# Nanobody mutations at the interface with a Salix TF-B3 protein

The target is a TF-B3 domain-containing protein from Salix, possibly just one domain of it: MEVFNKELKPTDIHHRFSVPSRSLQYIDFAGEFSVDLRVQDSSGELRLIRCRKRHGDYAKPELSKGWRKYVADYELRVGDRVVLLAEEDRRLGSQYRIEAMRTINLFGHEVWGGLPRAN

The starting nanobody, numbered sequentially along its chain: QVQLVESGGGLVQAGGSLRLSCAASGSISLALLMGWYRQAPGKQRELVAAITSNGTTLYADSVKGRFTISRDNAKNTVYLQMNSLKPGDTAVYYCNLLRPSRYYDRDYWGQGTQVTVSS

The two are predicted to dock like this:
């Protein structure tokens, strides 16, 4: 199931990724203000990406530790789209999957391509 | 650094078929997009067919229904099946790989393979 699908803004690239508030319903903080999400990327690597709440309760959450490395590994830029999916099969050792996409202009049409790992 | 080597070109009668292959020295899993371009004498190089990392295909109107692009990631190879060839398809055909990066995407090109369609 889709936890979020977001077009990256400059602050997401240069600072912390701002998580849509609706996504909180799919993330269990277990009474804490921070949780390390187990996330499989499109290359099959398992990652720990920290999600934290700001301003205490239900403030707009963010991705912090681990996010900047993901940005670097995939050479993400403003306008790319990032999708976080909840996994139902835990045999893969992850609870989430992350994907990134970039637009390509071909014959005057915009086509989305899945970004491969660059690093 | 990715090297691309085309093969499968040649002389064929109108109505015939050819299958072009493009072998990559590196993994084509690094590609956002792979494609076939062609250049006839006195003309600019033009996109013929493209395939994204997630399998979406796109074709020039002049080849739609006659040409098929496909890829085999295990063999690091992309193919162009060309059916119902016409004299107007005569050109040098180039394989292209688009590698994404943070600031600009990089094109890699093969040396080209000649296709000549006799009337």
């Amino acid at each position: 199931m889709e936890v979020f699908n977001k077009e990256l803004k400059p602050t997401d690239i240069h600072h912390r990724f701002s998580v849509p508030s609706r996504s909180l319903q799919y993330i269990d903080f277990a009474g804490e203000f921070s949780v390390d999400l187990r996330v499989q990327d499109s290359s099959g690597e398992l990652r720990l990406i920290r999600c934290r709440k700001r301003h205490g309760d239900y403030a707009k959450p963010e991705l912090s530790k681990g996010w900047r490395k993901y940005v670097a590994d995939y050479e993400l830029r403003v306008g790319d789209r990032v999708v976080l999916l909840a996994e139902e099969d835990r045999r893969l050792g992850s609870q989430y999957r992350i994907e990134a996409m970039r637009t390509i202009n071909l014959f005057g049409h915009e086509v989305w391509g899945g970004l491969p790992r660059a690093n | 650094q990715v090297q691309l080597v085309e093969s499968g070109g040649g002389l064929v009668q109108a109505g015939g078929s050819l299958r072009l292959s493009c072998a990559a020295s590196g993994s084509i899993s690094l590609a956002l997009l792979m494609g076939w371009y062609r250049q006839a004498p006195g003309k600019q190089r033009e996109l013929v067919a493209a395939i994204t990392s997630n399998g979406t295909t796109l074709y020039a109107d002049s080849v739609k229904g006659r040409f098929t692009i496909s890829r085999d990631n295990a063999k690091n190879t992309v193919y162009l099946q060309m059916n119902s060839l016409k004299p107007g398809d005569t050109a040098v055909y180039y394989c292209n790989l688009l590698r994404p990066s943070r600031y600009y995407d990089r094109d890699y090109w093969g040396q080209g393979t000649q296709v000549t369609v006799s009337s």

All structures and outcomes here are computational predictions, with no experimental check behind them.

## The CDR3 loop

Round 1 makes P100F in the binder's CDR3, and predicted binding is much weaker. The proline rests against target L115 and P116, whereas the phenylalanine variant cannot be placed reliably. A large ring may not fit here, and the loop also loses proline's backbone constraint.

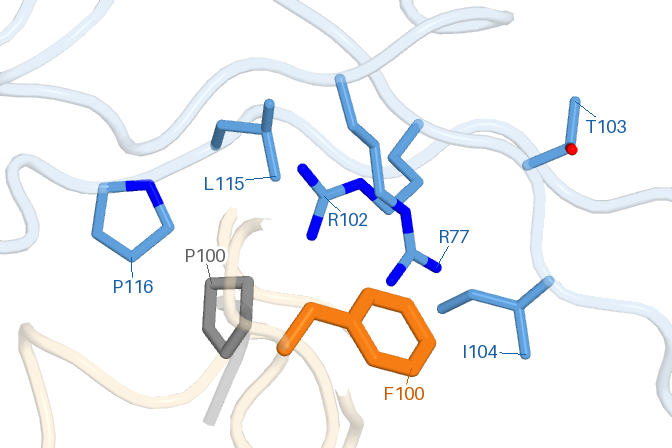
P100F near target R102, L115 and P116, with the old side chain gray, the new one orange and target residues blue. Each close-up shows one of several predicted models, with close polar atoms joined by dashes; a bond that most other predictions lack is treated as absent in the text.

Round 2 tries D105G, also in CDR3, which is predicted to be very damaging. The aspartate forms salt bridges with target R77 and R102, and with glycine no convincing complex emerges. Losing the negative partner of these arginines is the likely cause, though added flexibility could contribute.

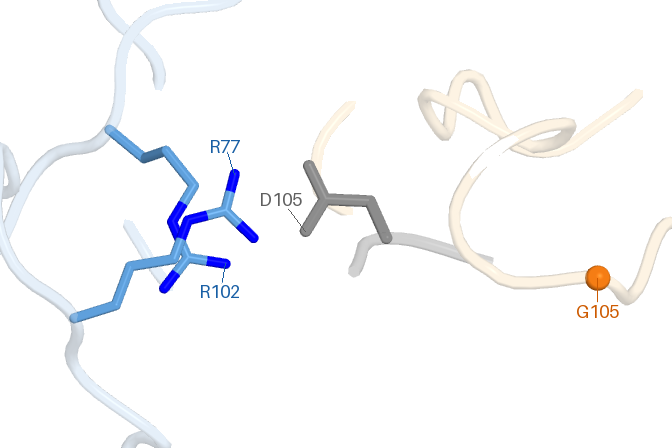
D105G with target R77 and R102, the variant laid onto the earlier pose.

In round 3, the CDR3 mutation L98Y ranks far lower than the starting design. The leucine only grazes target I104, and the tyrosine makes no lasting contact. So small a loss hardly explains the result; perhaps the bulkier ring disturbs the loop's base.

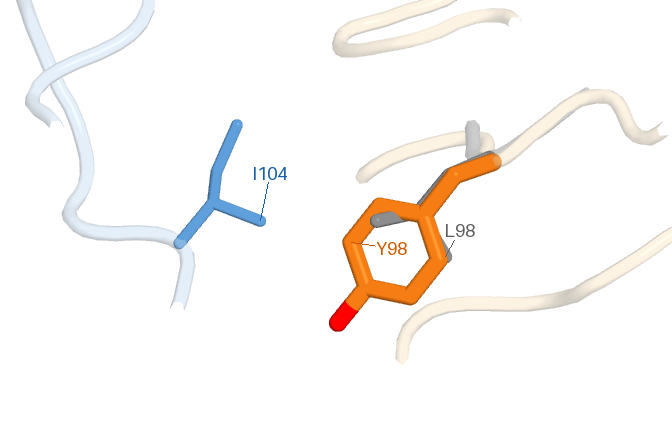
L98Y beside target I104.

Round 4 introduces S101E, and predicted affinity is much lower. Binder S101 hydrogen-bonds to target R77 and R102 through its backbone. A glutamate might seem a natural partner for them, but it holds no contact at all. Binder L32 also leaves target I104, while binder L58 picks up target H109. The existing bonds probably depend on a loop placement that glutamate disrupts.

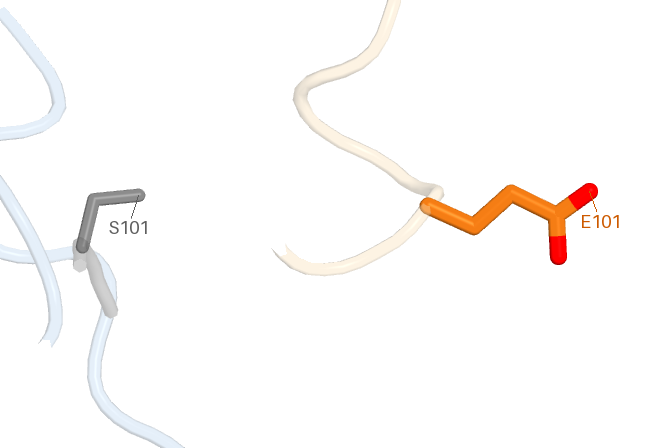
S101E, with the old binder laid onto the new pose and no target residue close enough to draw.

Round 5 combines Y59D in CDR2 with L98Y and R102G in CDR3, and is predicted to weaken binding greatly. Binder position 59 still just brushes target F107, and Y98 again finds no partner. Binder G102 keeps the backbone hydrogen bond to target E75 but loses the arginine's packing there, and binder P100 comes off target L115 and P116. Since L98Y is damaging alone in the predictions, the other two mutations cannot be judged.

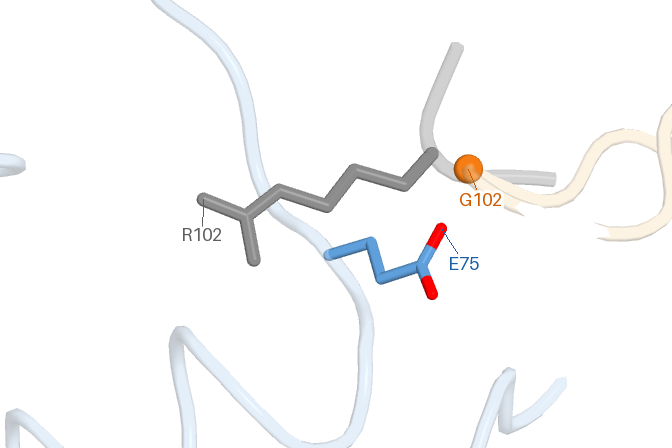
R102G beside target E75, with the old binder laid onto the new pose.

## The loops around target G114 and P116

Round 6 makes S53H in CDR2, and predicted binding is stronger. The serine hydrogen-bonds to the backbone of target G114, while the histidine lies against G114 and P116. Glycine leaves its backbone exposed, which plausibly suits a flat, polar ring. This becomes the best design so far.

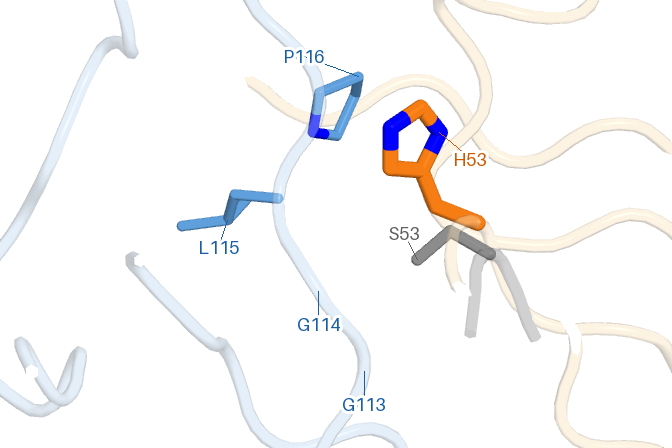
S53H beside target G113, G114, L115 and P116.

With H53V in round 7, the design ranks far lower. Valine touches the same target G114 and P116, but binder L32 loses target R102 and G113. A side chain branched close to the backbone may seat the neighbouring loops differently, so keeping the local contacts is not enough.

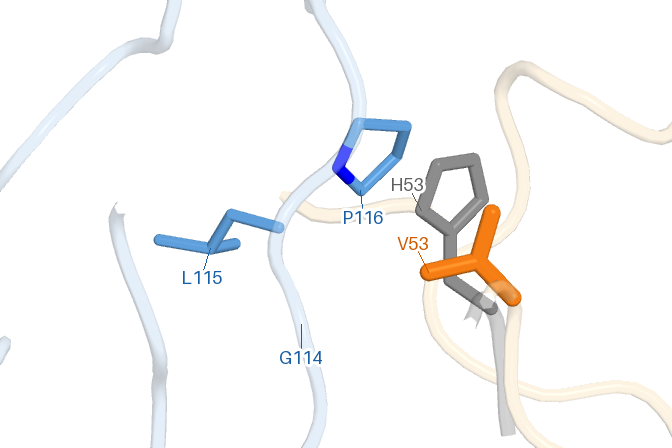
H53V beside target G114, L115 and P116.

Round 8 brings together Y59F, P100R and R102A, and predicted affinity is much lower. Binder R100 hydrogen-bonds to the backbone of target Y74, E75 and P116, but sits close to the like charge of target R102. Binder A102 loses the backbone bond to target E75, F59 makes no stable contact, and L32 lets go of target R102, I104 and G113. Repulsion and lost packing may outweigh the new bonds, though no single mutation can be blamed.

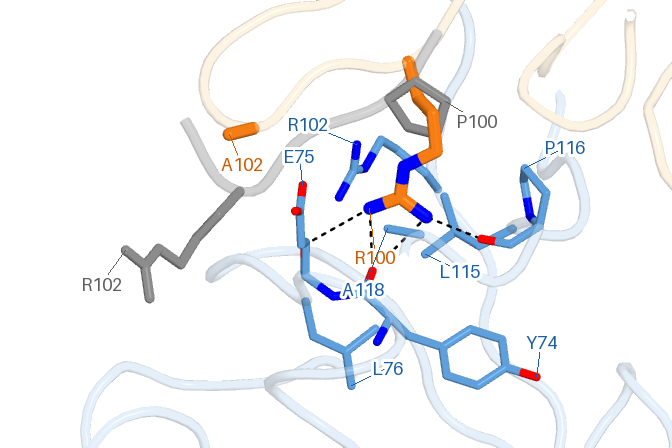
P100R and R102A near target Y74, E75, R102 and P116.

Round 9 tests S29M in CDR1, which is predicted to be highly damaging. The serine lightly touches target P116, whereas the methionine reaches target R97 in a repositioned complex. Binder L58 and L98 gain contacts, but L32 again loses target R102, I104 and G113. The longer side chain seems to favor a poorer docking arrangement.

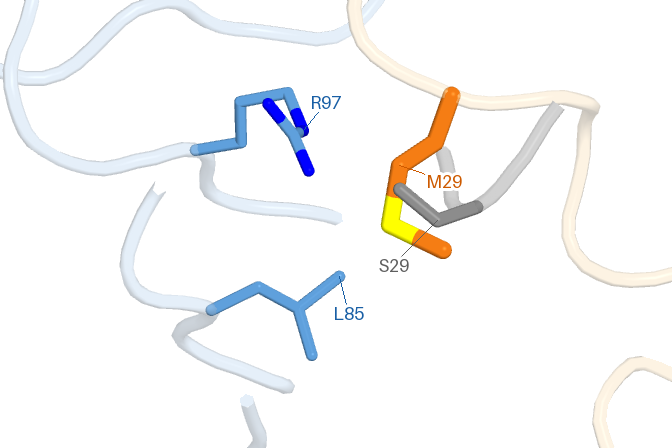
S29M near target L85 and R97, with the old binder laid onto the new pose.

Round 10 makes P100S, and predicted binding is weaker. Serine trades the proline's nonpolar contact with target L115 and P116 for hydrogen bonds to target R102, and binder D105 loses its salt bridge to that arginine. The new bonds apparently do not compensate. The S53H design remains the best so far.

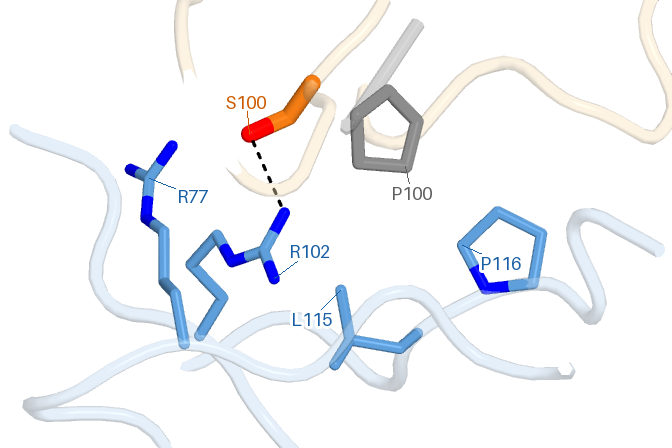
P100S near target R77, R102, L115 and P116.

## CDR1, CDR2 and the target strands

Round 11 combines L30R in CDR1 with T56I and L58M in CDR2, and is predicted to strengthen binding. Binder M58 keeps the leucine's contacts with target L106 and F107 and adds V111. Binder I56 skims target W112, where threonine had no partner, and R30 remains as peripheral as the leucine was. Binder A50 also gains target L106, and N54 gains target G114. Fuller coverage of the hydrophobic patch is a reasonable explanation, but the mutations are not separated. All three carry forward.

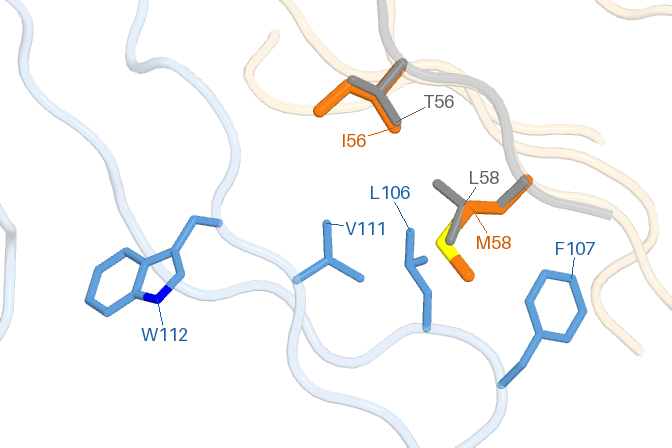
L58M and T56I beside target L106, F107, V111 and W112.

In round 12, the reversion H53S is predicted to be tolerated, ranking about level with the best design so far. Serine recovers its hydrogen bond to the backbone of target G114 in place of the ring's packing. Binder N54 and I56 also gain target G113 and V111, respectively. Histidine's earlier advantage therefore appears to depend on its surroundings. The best design so far keeps H53.

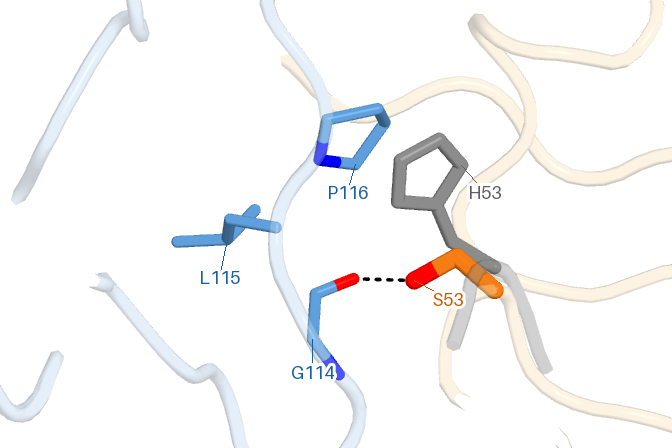
H53S beside target G114, L115 and P116.

Round 13 joins L33N and M34Y in CDR1 to H53S, and predicted affinity is higher. Binder L33 lay against target I104 and L106; asparagine keeps I104, adds G113 and hydrogen-bonds to the backbone of G114, as S53 also does. Binder position 34 stays clear of the target.

The binder settles differently, giving up L32's contacts with target I104 and L115 and N54's bond to target G114. Binder R30 now hydrogen-bonds to target Q40 and the backbone of D41 and S42. Since H53S alone changes little, the CDR1 pair probably matters, though their shares are unknown. This is now the best design so far.

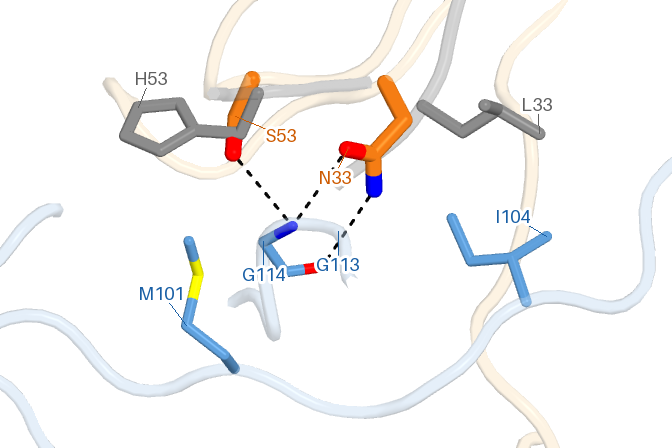
L33N and H53S near target M101, I104, G113 and G114, with the old binder laid onto the new pose.

## Across the three binding loops

Round 14 tries S101R in CDR3, and predicted binding is essentially unchanged. The arginine keeps the backbone hydrogen bond to target R102, adds hydrogen bonds to target T103 and forms a salt bridge with target E110. The cost of desolvating and ordering a long, charged side chain may cancel these gains. The mutation is not kept.

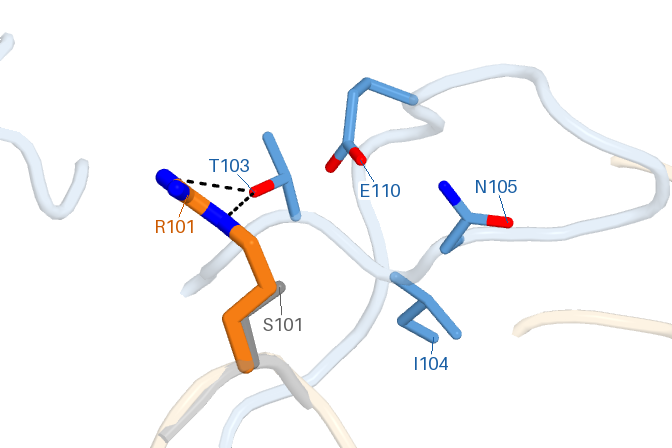
S101R near target T103, I104, N105 and E110.

Round 15 makes S29G, N33H and T52L, and the design ranks far lower. Binder G29 lacks the serine's hydrogen bond to the backbone of target S42, and H33 retains target I104 but loses G113 and the bond to G114. In CDR2, L52 swaps threonine's contact with target G113 for glancing ones nearby. The binder moves, and its R30 releases target Q40, D41 and S42. Losing this polar network is the likely problem, whichever mutation triggers it.

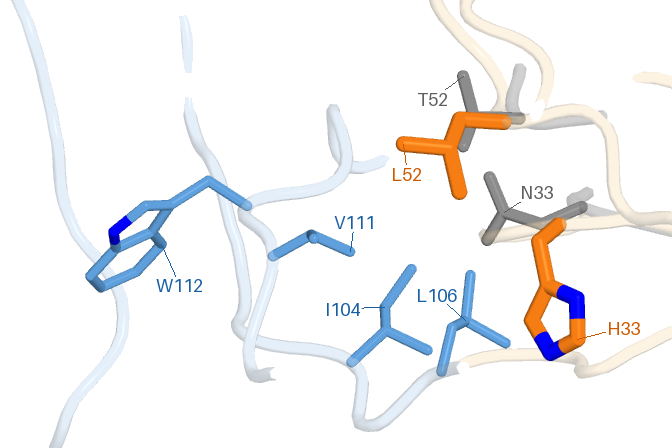
N33H and T52L near target I104, L106, V111 and W112, with the old binder laid onto the new pose.

In round 16, A50L in CDR2 is predicted to weaken binding sharply. The alanine sits against target L106, and the leucine variant yields no dependable complex. Both residues are hydrophobic, so the likely issue is room for anything much beyond a methyl group.

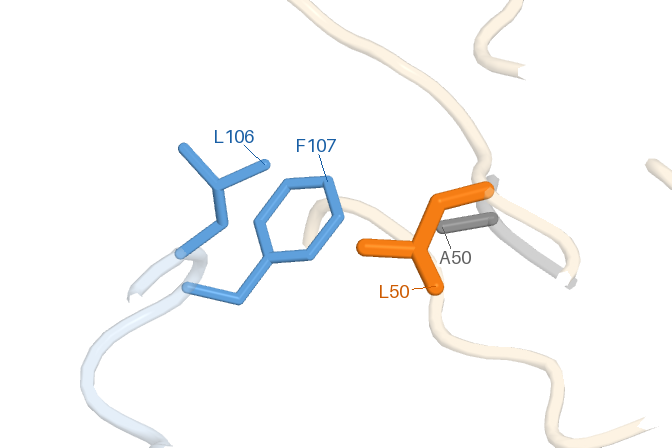
A50L beside target L106 and F107.

Round 17 makes M58W, and predicted affinity is lower. Methionine contacts target L106, F107 and H109, while tryptophan keeps only the first two, and binder A60 loses target F107. A flexible aliphatic chain seems to follow this surface better than a broad, rigid ring.

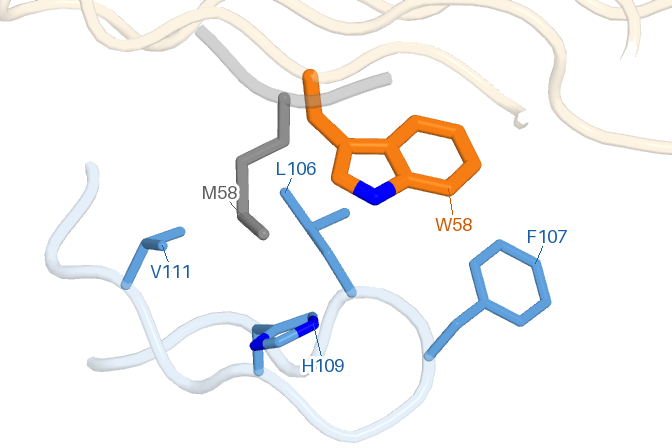
M58W beside target L106, F107, H109 and V111.

Round 18 combines R30K, S53F and P100I, a set predicted to be very damaging. Binder R30 has its hydrogen bonds to target Q40, D41 and S42 plus a salt bridge to target E99, and lysine keeps none of them despite having the same charge. Binder F53 replaces the bond to target G114 with packing against M101, G113 and G114. Binder I100 retains target I104 and L115 but exchanges R102 for P116, and binder T52, N54 and I56 all lose contacts. Arginine's forked head may be important, but this round does not isolate it.

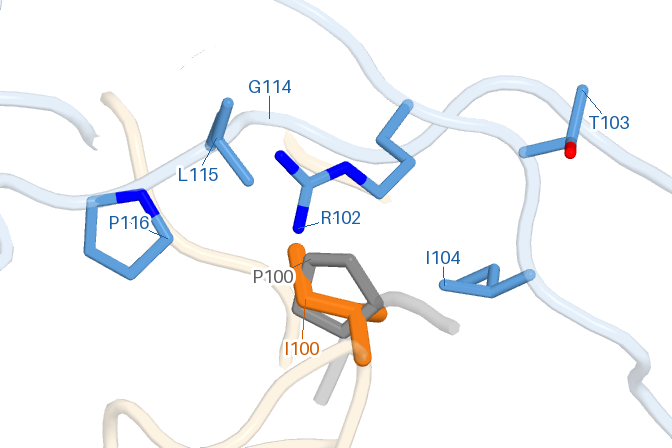
P100I near target R102, I104, L115 and P116.

With L32I, R99D and P100S in round 19, predicted binding is much weaker. Binder position 32 moves from target P116 to I104, and D99 loses the arginine's faint contact with target I104. Binder S100 hydrogen-bonds to target R102 but gives up the proline's packing. In the altered complex, binder I28 and S29 bond to target N119, while R30 loses its bonds to target Q40, D41 and S42. P100S ranked lower on its own earlier and may contribute again.

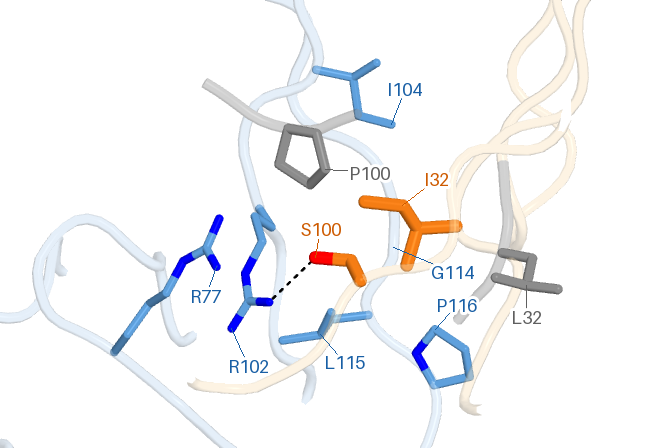
P100S and L32I near target R102, I104, L115 and P116, with the old binder laid onto the new pose.

## The interface as a whole

The best design overall comes from round 13. It ranks far higher than the start, has a confidently predicted interface, and carries L30R, L33N, M34Y, T56I and L58M, with position 53 back to serine.

Its sequence is: QVQLVESGGGLVQAGGSLRLSCAASGSISRALNYGWYRQAPGKQRELVAAITSNGITMYADSVKGRFTISRDNAKNTVYLQMNSLKPGDTAVYYCNLLRPSRYYDRDYWGQGTQVTVSS

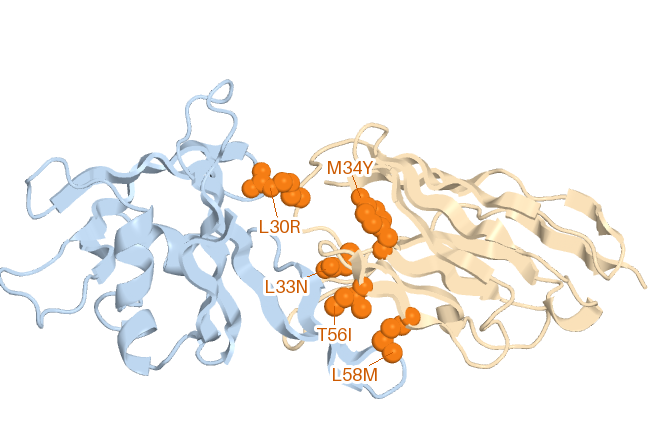
The final complex, with the target pale blue, the binder pale orange and side chains that differ from the start as orange spheres.

The predictions favor closely fitted nonpolar side chains over target L106, F107 and V111, supplied by binder L47, A50, I56, M58, A60 and L98. Position 50 should stay small and position 58 aliphatic. The exposed backbone of target G114 suits the small polar N33 and S53, with histidine also acceptable at 53 in earlier designs. Binder S29 and R30 hold the polar edge at target Q40 to S42, and R30 pairs with target E99, although its individual contribution is untested.

In CDR3, the predictions favor proline at 100, against target R102, I104 and L115, and serine or arginine at 101. Binder D105 is worth keeping too, though its salt bridges and its only test belong to the earlier pose. They disfavor extra bulk at binder positions 29, 50, 58, 98 and 100, valine at 53, glutamate at 101, and new hydrogen bonds that come at the expense of established packing.